# Side-chain recognition between a nanobody and lipoprotein signal peptidase

The target is lipoprotein signal peptidase from Mediterraneibacter.

Target sequence: MKKNKFYPLAGTAVFLLDQWIKDYVEKNLKMGEKRKLAEKLELRRVHNPGICLGVFANKPEKVKKLTEVGTGIVTVTQMLTLLGNNHVLKKAGITLAAAGAWSNLADRYHKEKVVDYIGIKTEKKKLEQVTYNLGDFAIGAGGVLWVLGSMFKKGKEL

Starting nanobody, numbered sequentially along the chain: QVQLVETGGGLVQAGGSLRLSCAASGRTFNLYLMAWFRQAPGTEREFVALIEYYGDTDYADSVKGRFVISRDNDKNMAYLQMNSLKSEDTAIYYCGAQRYYGGYYENYADMIDYWGQGTQVTVSS

In silico complex, binder last:
Amino acid sequence: MKKNKFYPLAGTAVFLLDQWIKDYVEKNLKMGEKRKLAEKLELRRVHNPGICLGVFANKPEKVKKLTEVGTGIVTVTQMLTLLGNNHVLKKAGITLAAAGAWSNLADRYHKEKVVDYIGIKTEKKKLEQVTYNLGDFAIGAGGVLWVLGSMFKKGKEL
Amino acid sequence: QVQLVETGGGLVQAGGSLRLSCAASGRTFNLYLMAWFRQAPGTEREFVALIEYYGDTDYADSVKGRFVISRDNDKNMAYLQMNSLKSEDTAIYYCGAQRYYGGYYENYADMIDYWGQGTQVTVSS
């Protein structure tokens, strides 16, 4: 019981950090402005009105609804995973994915679009145009950890 | 497949106002961004203002506080209200549009898929 409380607290911390960075770039960067973070990393201010690469960018109500449904599914999966007998990787993974999903959902409710701020400098123009946030990495990494963590429990119970 | 036509240009005294209009026609669904640029003789085309489909705007520092961009998505129109005009505002003003969100661009002109023919704005002293 008490150990399961660490997962929601860690998820909340990821959510708050992502939201804090989003607020920082909204207040301190102009659209199109970049600031160097490292050799190939930039801080940017980008508004993504769609899901992937702007898909449904002209249909904000559909994007909000899809994001709500996806976040709801991930949240229910998190509750079931934390209440069940599951590997720590699975618990950590879904908690991380939920944190990222909620962070992006909060943006869509408040701004109708997601704030992205991590850019990777590269020679391939289309890859350079893609910008990310910590919520995106949390969803991706969380998904991978959730899948990996699912493998350990299945082996014992099978 | 999108044509942009600017109207409202002309001659105006310094301190005066003009309102530019940009009408988009053709396949105008999903015009995510509309923008105004300007070009004075011997210079590069310069960003003036942009407006995203959902109403977010940005302005060049030189026009901030004096110009107001707006759009009517139902009519596929963008407007530029230019107030407190100065002689340095004299230029050909171009309407631009971006069909789909394209990610990050360092140069705002590179975001633009369709350009209008331009309308002359001349501010007399």

All structures and binding effects described here are computed predictions rather than measurements.

## 1. Candidate L50W+D58M+Y105F

In the L50W+D58M+Y105F variant, the binder's predicted hold on the target is weaker. In the parent sequence, L50 of CDR2 packs against target M31, D58 grazes the same methionine, and Y105 of CDR3 rests on target Q129. Tryptophan may be too bulky beside M31, but the variant has no reliable pose in which to check this. The starting design remains the parent sequence.

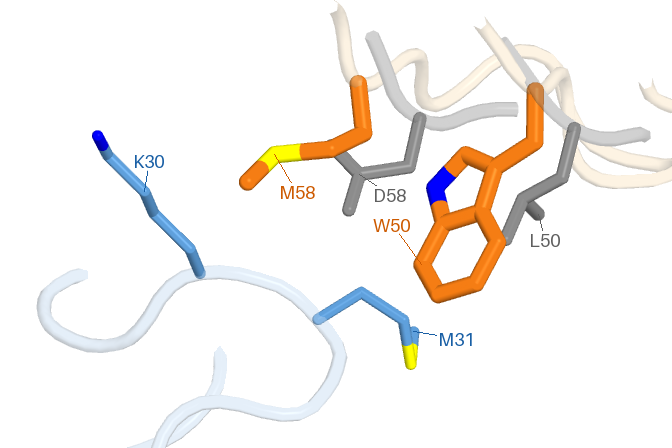
L50W and D58M near target K30 and M31, with old side chains in gray, new ones in orange and target residues in blue. The close-ups each come from a single predicted structure, whose polar contacts are dashed; some don't hold up in repeat predictions, and the text doesn't count them.

## 2. Candidate Y101F+G103L

With Y101F+G103L introduced, the computed affinity rises. Both positions lie in CDR3. Leucine packs against target Q129, which glycine only brushed, and binder Y104 gains a backbone hydrogen bond to that glutamine. Yet F101 keeps no steady contact, whereas tyrosine covered target V46 through P49 and G54. Binder D56 also loses its hydrogen bond to target H47. The gains at Q129 may outweigh these losses, although neither substitution can be credited alone. Both enter the parent sequence.

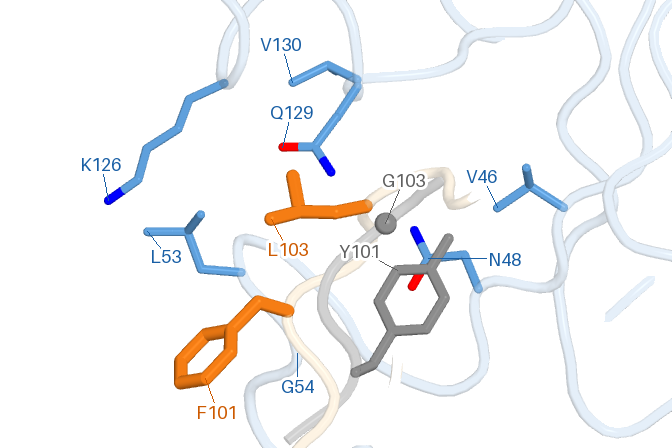
Y101F and G103L with target V46, N48, G54 and Q129.

## 3. Candidate D58N+Y104K

For the D58N+Y104K variant, the predicted affinity declines sharply. Binder D58 only skims target K30, but Y104 hydrogen-bonds to the backbone of target G32 and packs against G32, K34, R44, V46 and Q129. Lysine gives up the ring and brings positive charge toward two basic residues. This is the likelier cause, though no dependable pose emerges. The pair is dropped.

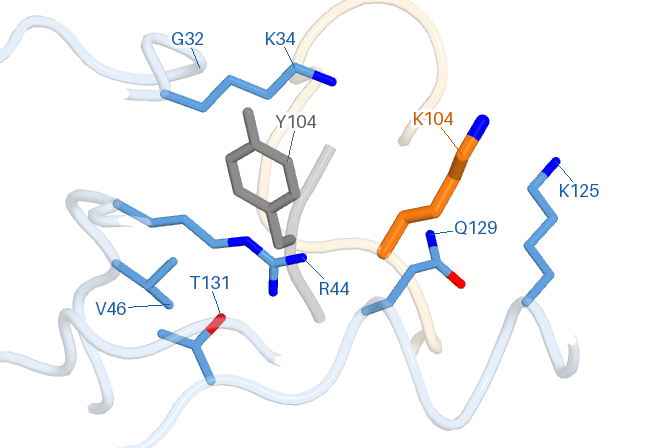
Y104K, overlaid on the parent's pose, among target G32, K34, R44, V46 and Q129.

## 4. Candidate F101Y+L103G+E106D

Swapped into the parent sequence, F101Y+L103G+E106D greatly impairs modelled binding. The pose becomes uncertain. Two substitutions simply undo candidate 2, leaving E106D as the only difference from the starting design. Binder E106 forms a salt bridge with target K34, and aspartate, one methylene shorter, may reach it poorly. None of the three is kept.

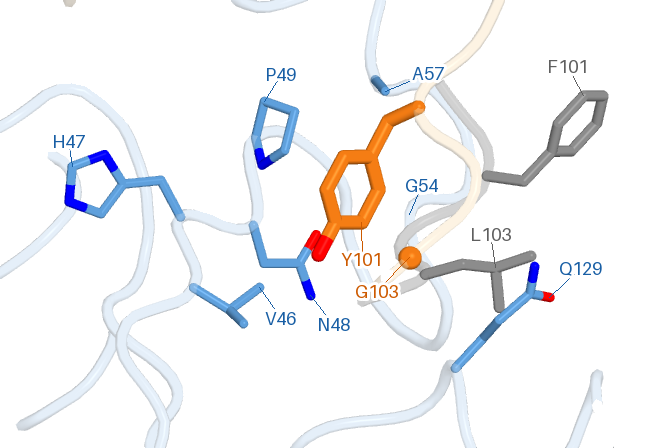
F101Y and L103G with target V46, P49, G54 and Q129.

## 5. Candidate N30Y+G102L+Y105I

The N30Y+G102L+Y105I mutant is expected to bind far less avidly than the parent sequence. The original residues make only glancing contacts: N30 of CDR1 with target A57 and N58, G102 with target Q129, and Y105 with target G32 and Q129. Added bulk or altered loop shape could be responsible, but with no trustworthy pose the contacts leave the loss unexplained. All three are discarded.

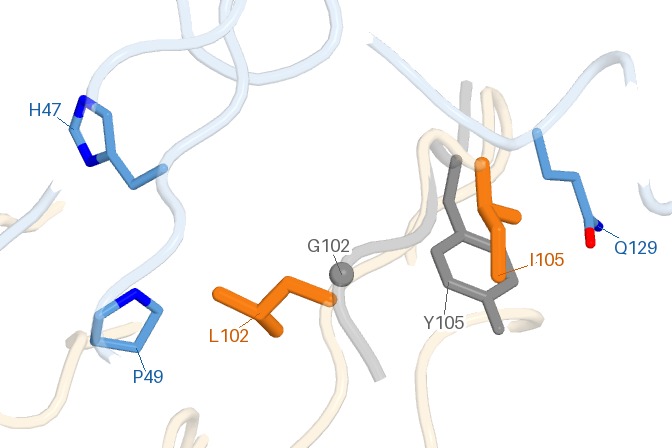
G102L and Y105I with target H47, P49 and Q129.

## 6. Candidate Y53T+Y105S

In the Y53T+Y105S variant, the modelled grip on the target is weaker. Y53 of CDR2 has no steady partner, and threonine merely brushes target A57 and N58. Serine at 105 loses tyrosine's light touch on target Q129. Elsewhere, binder Y32 leaves target P49 and Y104 loses a backbone hydrogen bond to Q129, so the two tyrosines may help by positioning their neighbours. The parent sequence stands.

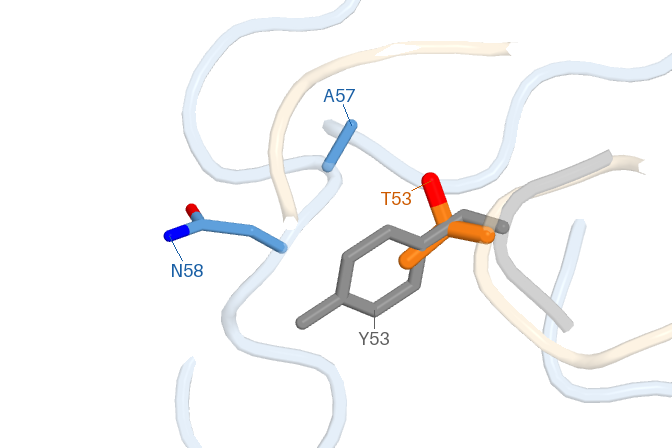
Y53T beside target A57 and N58.

## 7. Candidate N30V+Y53D

With N30V+Y53D introduced, the predicted affinity holds roughly steady. Valine gives up asparagine's faint contacts, while D53 forms a salt bridge with target K113. Binder E52 gains a salt bridge with target R45 and packing on M31 but abandons H47, and binder Y54 leaves target E112. The new charge pairs appear only to offset what is lost, and neither substitution is retained.

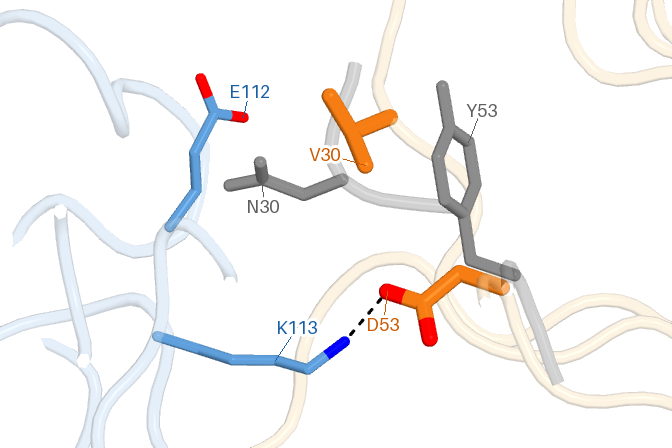
N30V and Y53D with target E112 and K113, the old binder overlaid on the new pose.

## 8. Candidate Y54F+Y104H

For the Y54F+Y104H variant, the computed affinity declines steeply. F54 in CDR2 packs against target P60 and E112 just as tyrosine does. H104 keeps the backbone bonds to target Q129 and the packing on G32 and R44, but loses the hydrogen bond to G32 and the packing on K34, V46 and Q129. The shorter imidazole probably cannot span this site as tyrosine does. The pair is set aside.

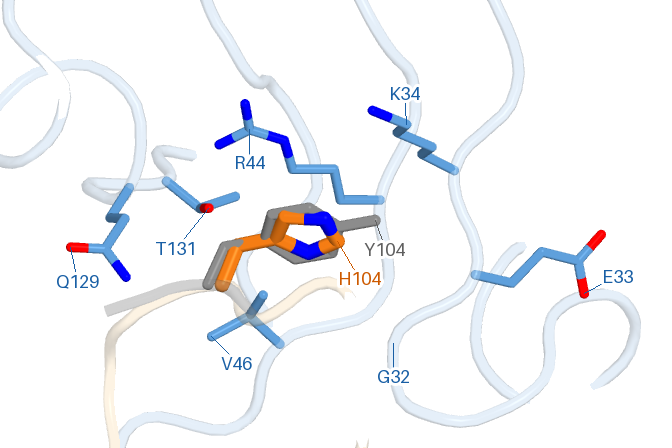
Y104H among target G32, K34, R44, V46 and Q129.

## 9. Candidate Y32P+D58Q+L103G

Swapped into the parent sequence, Y32P+D58Q+L103G boosts predicted binding. Q58 packs against target K30 and M31, where the shorter aspartate hardly reached K30. Nearby, binder E52 gains packing on M31, and D56 regains its hydrogen bond to target H47. In CDR1, proline gives up the packing on target P49, while G103 surrenders the leucine's packing on Q129. A closer CDR2 fit plausibly outweighs these losses, though the three effects cannot be separated. The parent sequence now carries Y32P, D58Q and Y101F, with glycine restored at 103.

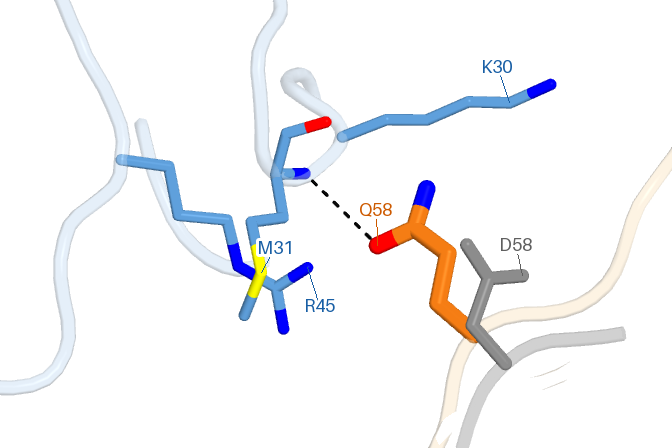
D58Q beside target K30, M31 and R45.

## 10. Candidate E52K+Y54S+Y108M

The E52K+Y54S+Y108M mutant should, by prediction, bind much less avidly than the parent sequence. No convincing pose is found. Binder E52 packs against target M31 and H47 and hydrogen-bonds to the histidine, so lysine reverses a charge in a closely engaged spot. Serine removes the ring lying on target P60 and E112, and methionine removes the hydroxyl with which Y108 bonds to the target M31 backbone. Any of these could contribute, and none is kept.

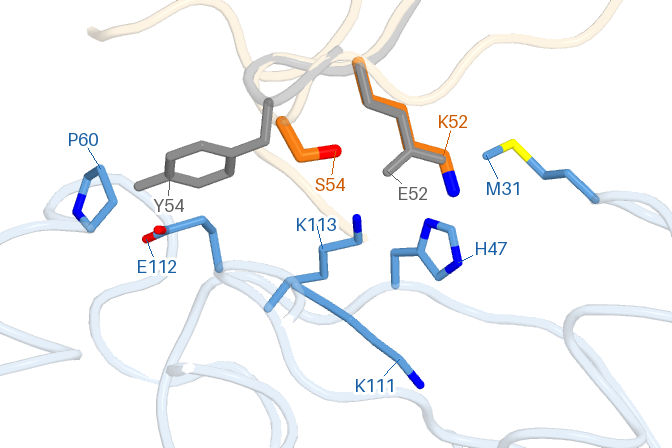
E52K and Y54S, overlaid on the parent's pose, with target M31, H47, P60, E112 and K113.

## 11. Candidate Y54R+Y104F

In the Y54R+Y104F variant, the binder's computed hold is far weaker. Arginine replaces the ring on target P60 and E112 with a flexible cation close to target K113. Phenylalanine keeps the ring at 104 but lacks the hydroxyl for bonding to target G32. Both are plausible costs, and the uncertain pose does not distinguish them. Both tyrosines stay.

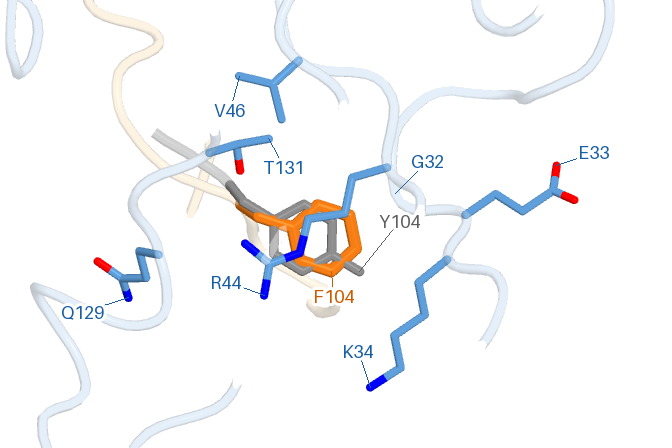
Y104F among target G32, R44, V46 and Q129.

## 12. Candidate L33V+M111Y

With L33V+M111Y introduced, the modelled affinity falls. L33 of CDR1 and M111 of CDR3 both pack against target M31, as do their replacements. Binder E52 gains a salt bridge with target R45, while framework D61 loses one with target K30. The new shapes may fit the methionine less well, but the contacts give no clear explanation. The parent sequence is unchanged.

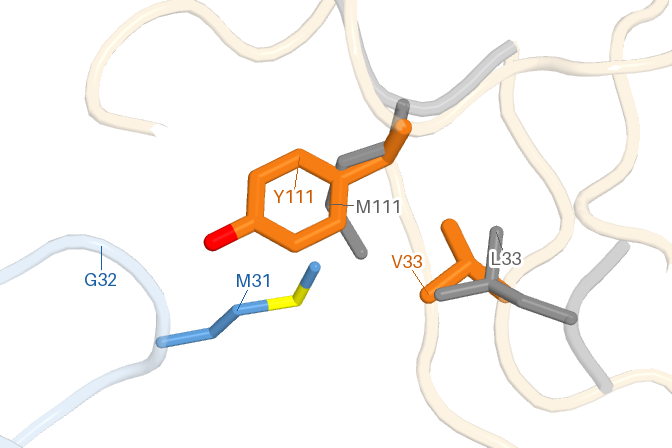
L33V and M111Y beside target M31 and G32.

## 13. Candidate Y104G+Y105N

For the Y104G+Y105N variant, the predicted affinity drops heavily. Glycine removes the side chain that packs against target G32, R44, V46 and Q129, and asparagine replaces a second ring resting on Q129. No reliable pose remains, consistent with CDR3 losing an anchor and becoming more flexible. The pair is rejected.

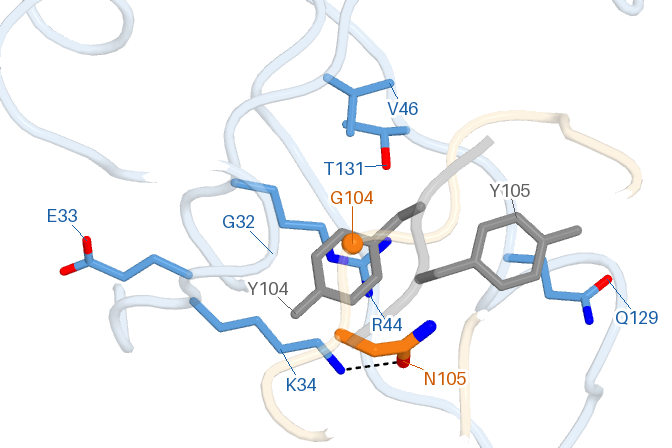
Y104G and Y105N with target G32, R44, V46 and Q129.

## 14. Candidate L50I+F101M

Swapped into the parent sequence, L50I+F101M severely impairs computed binding. Isoleucine preserves the packing on target M31. In this parent, F101 lies across target V46, H47, N48, P49, G54 and A57, whereas methionine only grazes L53 and A57. Binder Y100 also loses its packing on target N58. A flat ring seems to cover this patch better than a flexible chain, and neither substitution is adopted.

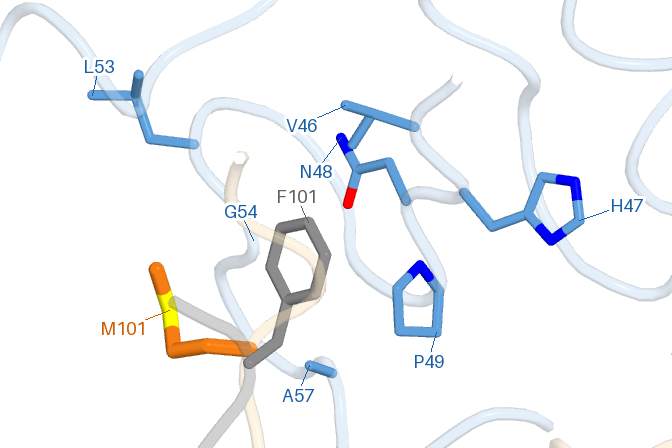
F101M with target V46 through P49, L53, G54 and A57.

## 15. Candidate G102D+Y108I

The G102D+Y108I mutant is predicted to bind more avidly than the parent sequence. D102, like glycine, only skims target Q129, but binder Y105 exchanges packing on that residue for a hydrogen bond. I108 loses tyrosine's hydrogen bond to the target M31 backbone and retains only slight contact. Aspartate may restrain the loop or suit the many basic residues on this face, but the contacts do not readily account for the gain. Both substitutions join the parent sequence.

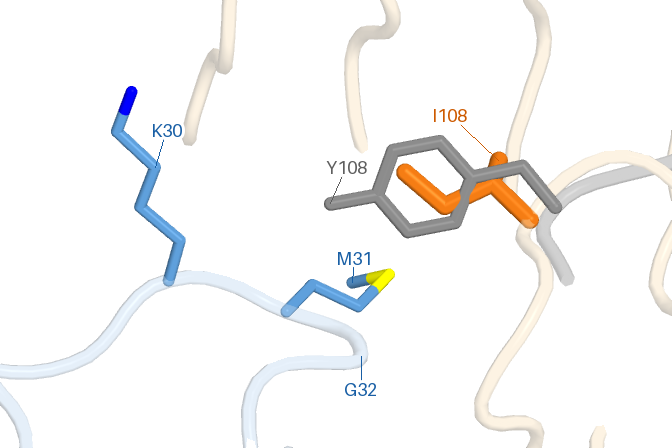
Y108I beside target K30, M31 and G32.

## 16. Candidate Q58A+D102K

In the Q58A+D102K variant, the predicted hold on the target is much weaker. Binder Q58 packs against target K30 and M31 and, in this parent, hydrogen-bonds to the M31 backbone. Alanine scarcely reaches M31, and binder L33, L50 and M111 all lose their packing on it, suggesting that glutamine steadies the whole cluster. K102 still only brushes target Q129, although its reversed charge may add a penalty. Neither is carried forward.

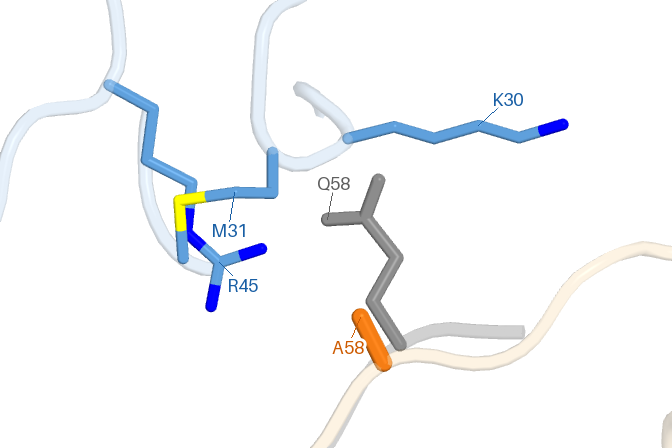
Q58A beside target K30, M31 and R45.

## 17. Candidate R27L+I108Q

With R27L+I108Q introduced, the computed affinity falls. Position 27 in CDR1 has no steady target contact with either side chain, though binder N30 loses its packing on target N58. Q108 restores a hydrogen bond to the target M31 backbone, which is not enough to make the pair favorable. An indirect shift of CDR1 is one possible cause. The parent sequence is retained.

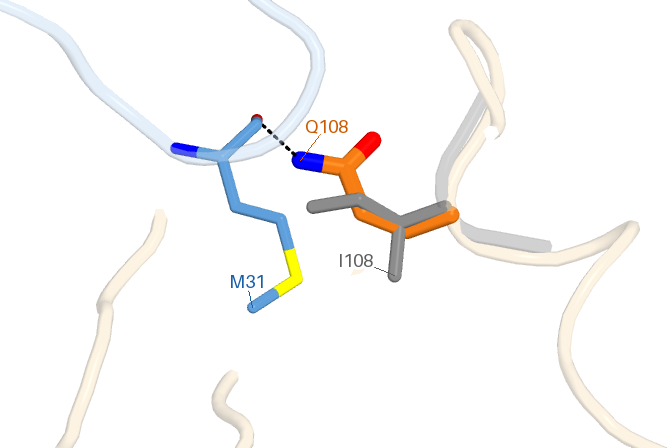
I108Q beside target M31.

## 18. Candidate Q58A+F101Y

For the Q58A+F101Y variant, the modelled affinity declines sharply. Y101 keeps phenylalanine's packing on target V46, N48, P49 and G54 and adds L53. Alanine again forfeits glutamine's packing and hydrogen bond. Binder L33 and E52 lose their packing on target M31, although I108 gains some, and D56 loses its hydrogen bond to target H47. Q58A, shared with candidate 16, is the likelier cause, though it is never tested alone. The pair is dropped.

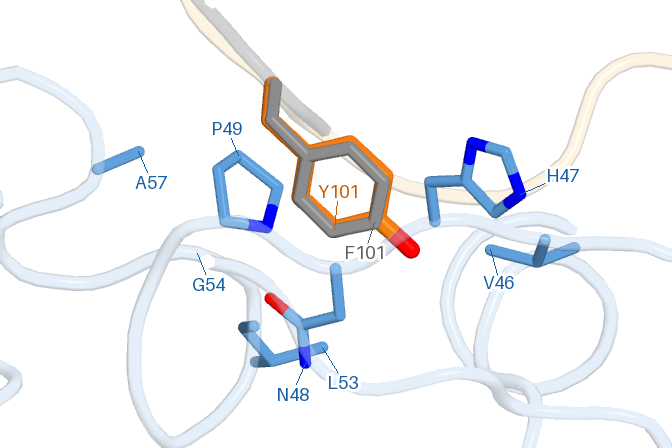
F101Y with target V46, N48, P49, L53 and G54.

## The resulting design and what the target favors

The best design is candidate 15, which differs from the start by Y32P+D58Q+Y101F+G102D+Y108I. It is predicted to bind far better than the starting nanobody, with moderate confidence in the modelled interface.

Final sequence: QVQLVETGGGLVQAGGSLRLSCAASGRTFNLPLMAWFRQAPGTEREFVALIEYYGDTQYADSVKGRFVISRDNDKNMAYLQMNSLKSEDTAIYYCGAQRYFDGYYENIADMIDYWGQGTQVTVSS

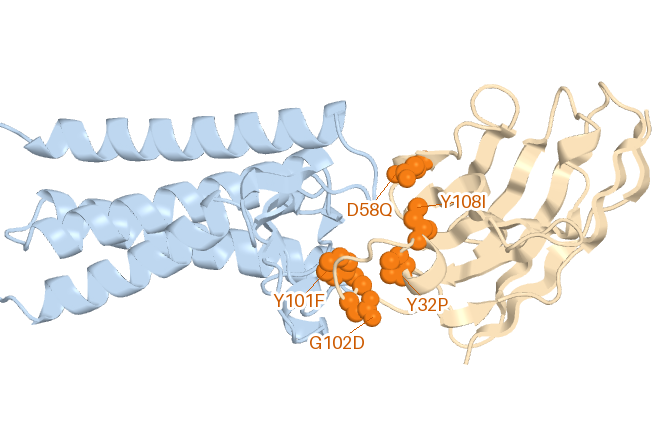
The final complex, with the target in pale blue, the binder in pale orange and side chains that differ from the start as orange spheres.

The predictions favor a binder that encloses target M31 with the nonpolar side chains of L33, L50 and M111, joined by a glutamine at 58 long enough to pack there and bond to the backbone. In CDR3, they favor an aromatic ring at 101 over target V46, N48, P49 and G54, and tyrosine at 104 reaching target G32, R44, V46 and Q129. Every candidate that replaces Y104 fares far worse, although each carries a second substitution. Binder Y105 adds a hydrogen bond to target Q129, and Y54 lays a ring on target P60 and E112.

Acidic side chains complete the modelled interface: binder E52 and D56 bond to target H47, while D56, D61 and E106 pair with target K113, K30 and K34, respectively. The predictions argue against new positive charges at binder positions 52, 54, 102 and 104, against shortening Q58 or E106, and against giving up the ring at 101. An added salt bridge or hydrogen bond is no assurance of better predicted binding when established contacts are lost along with it.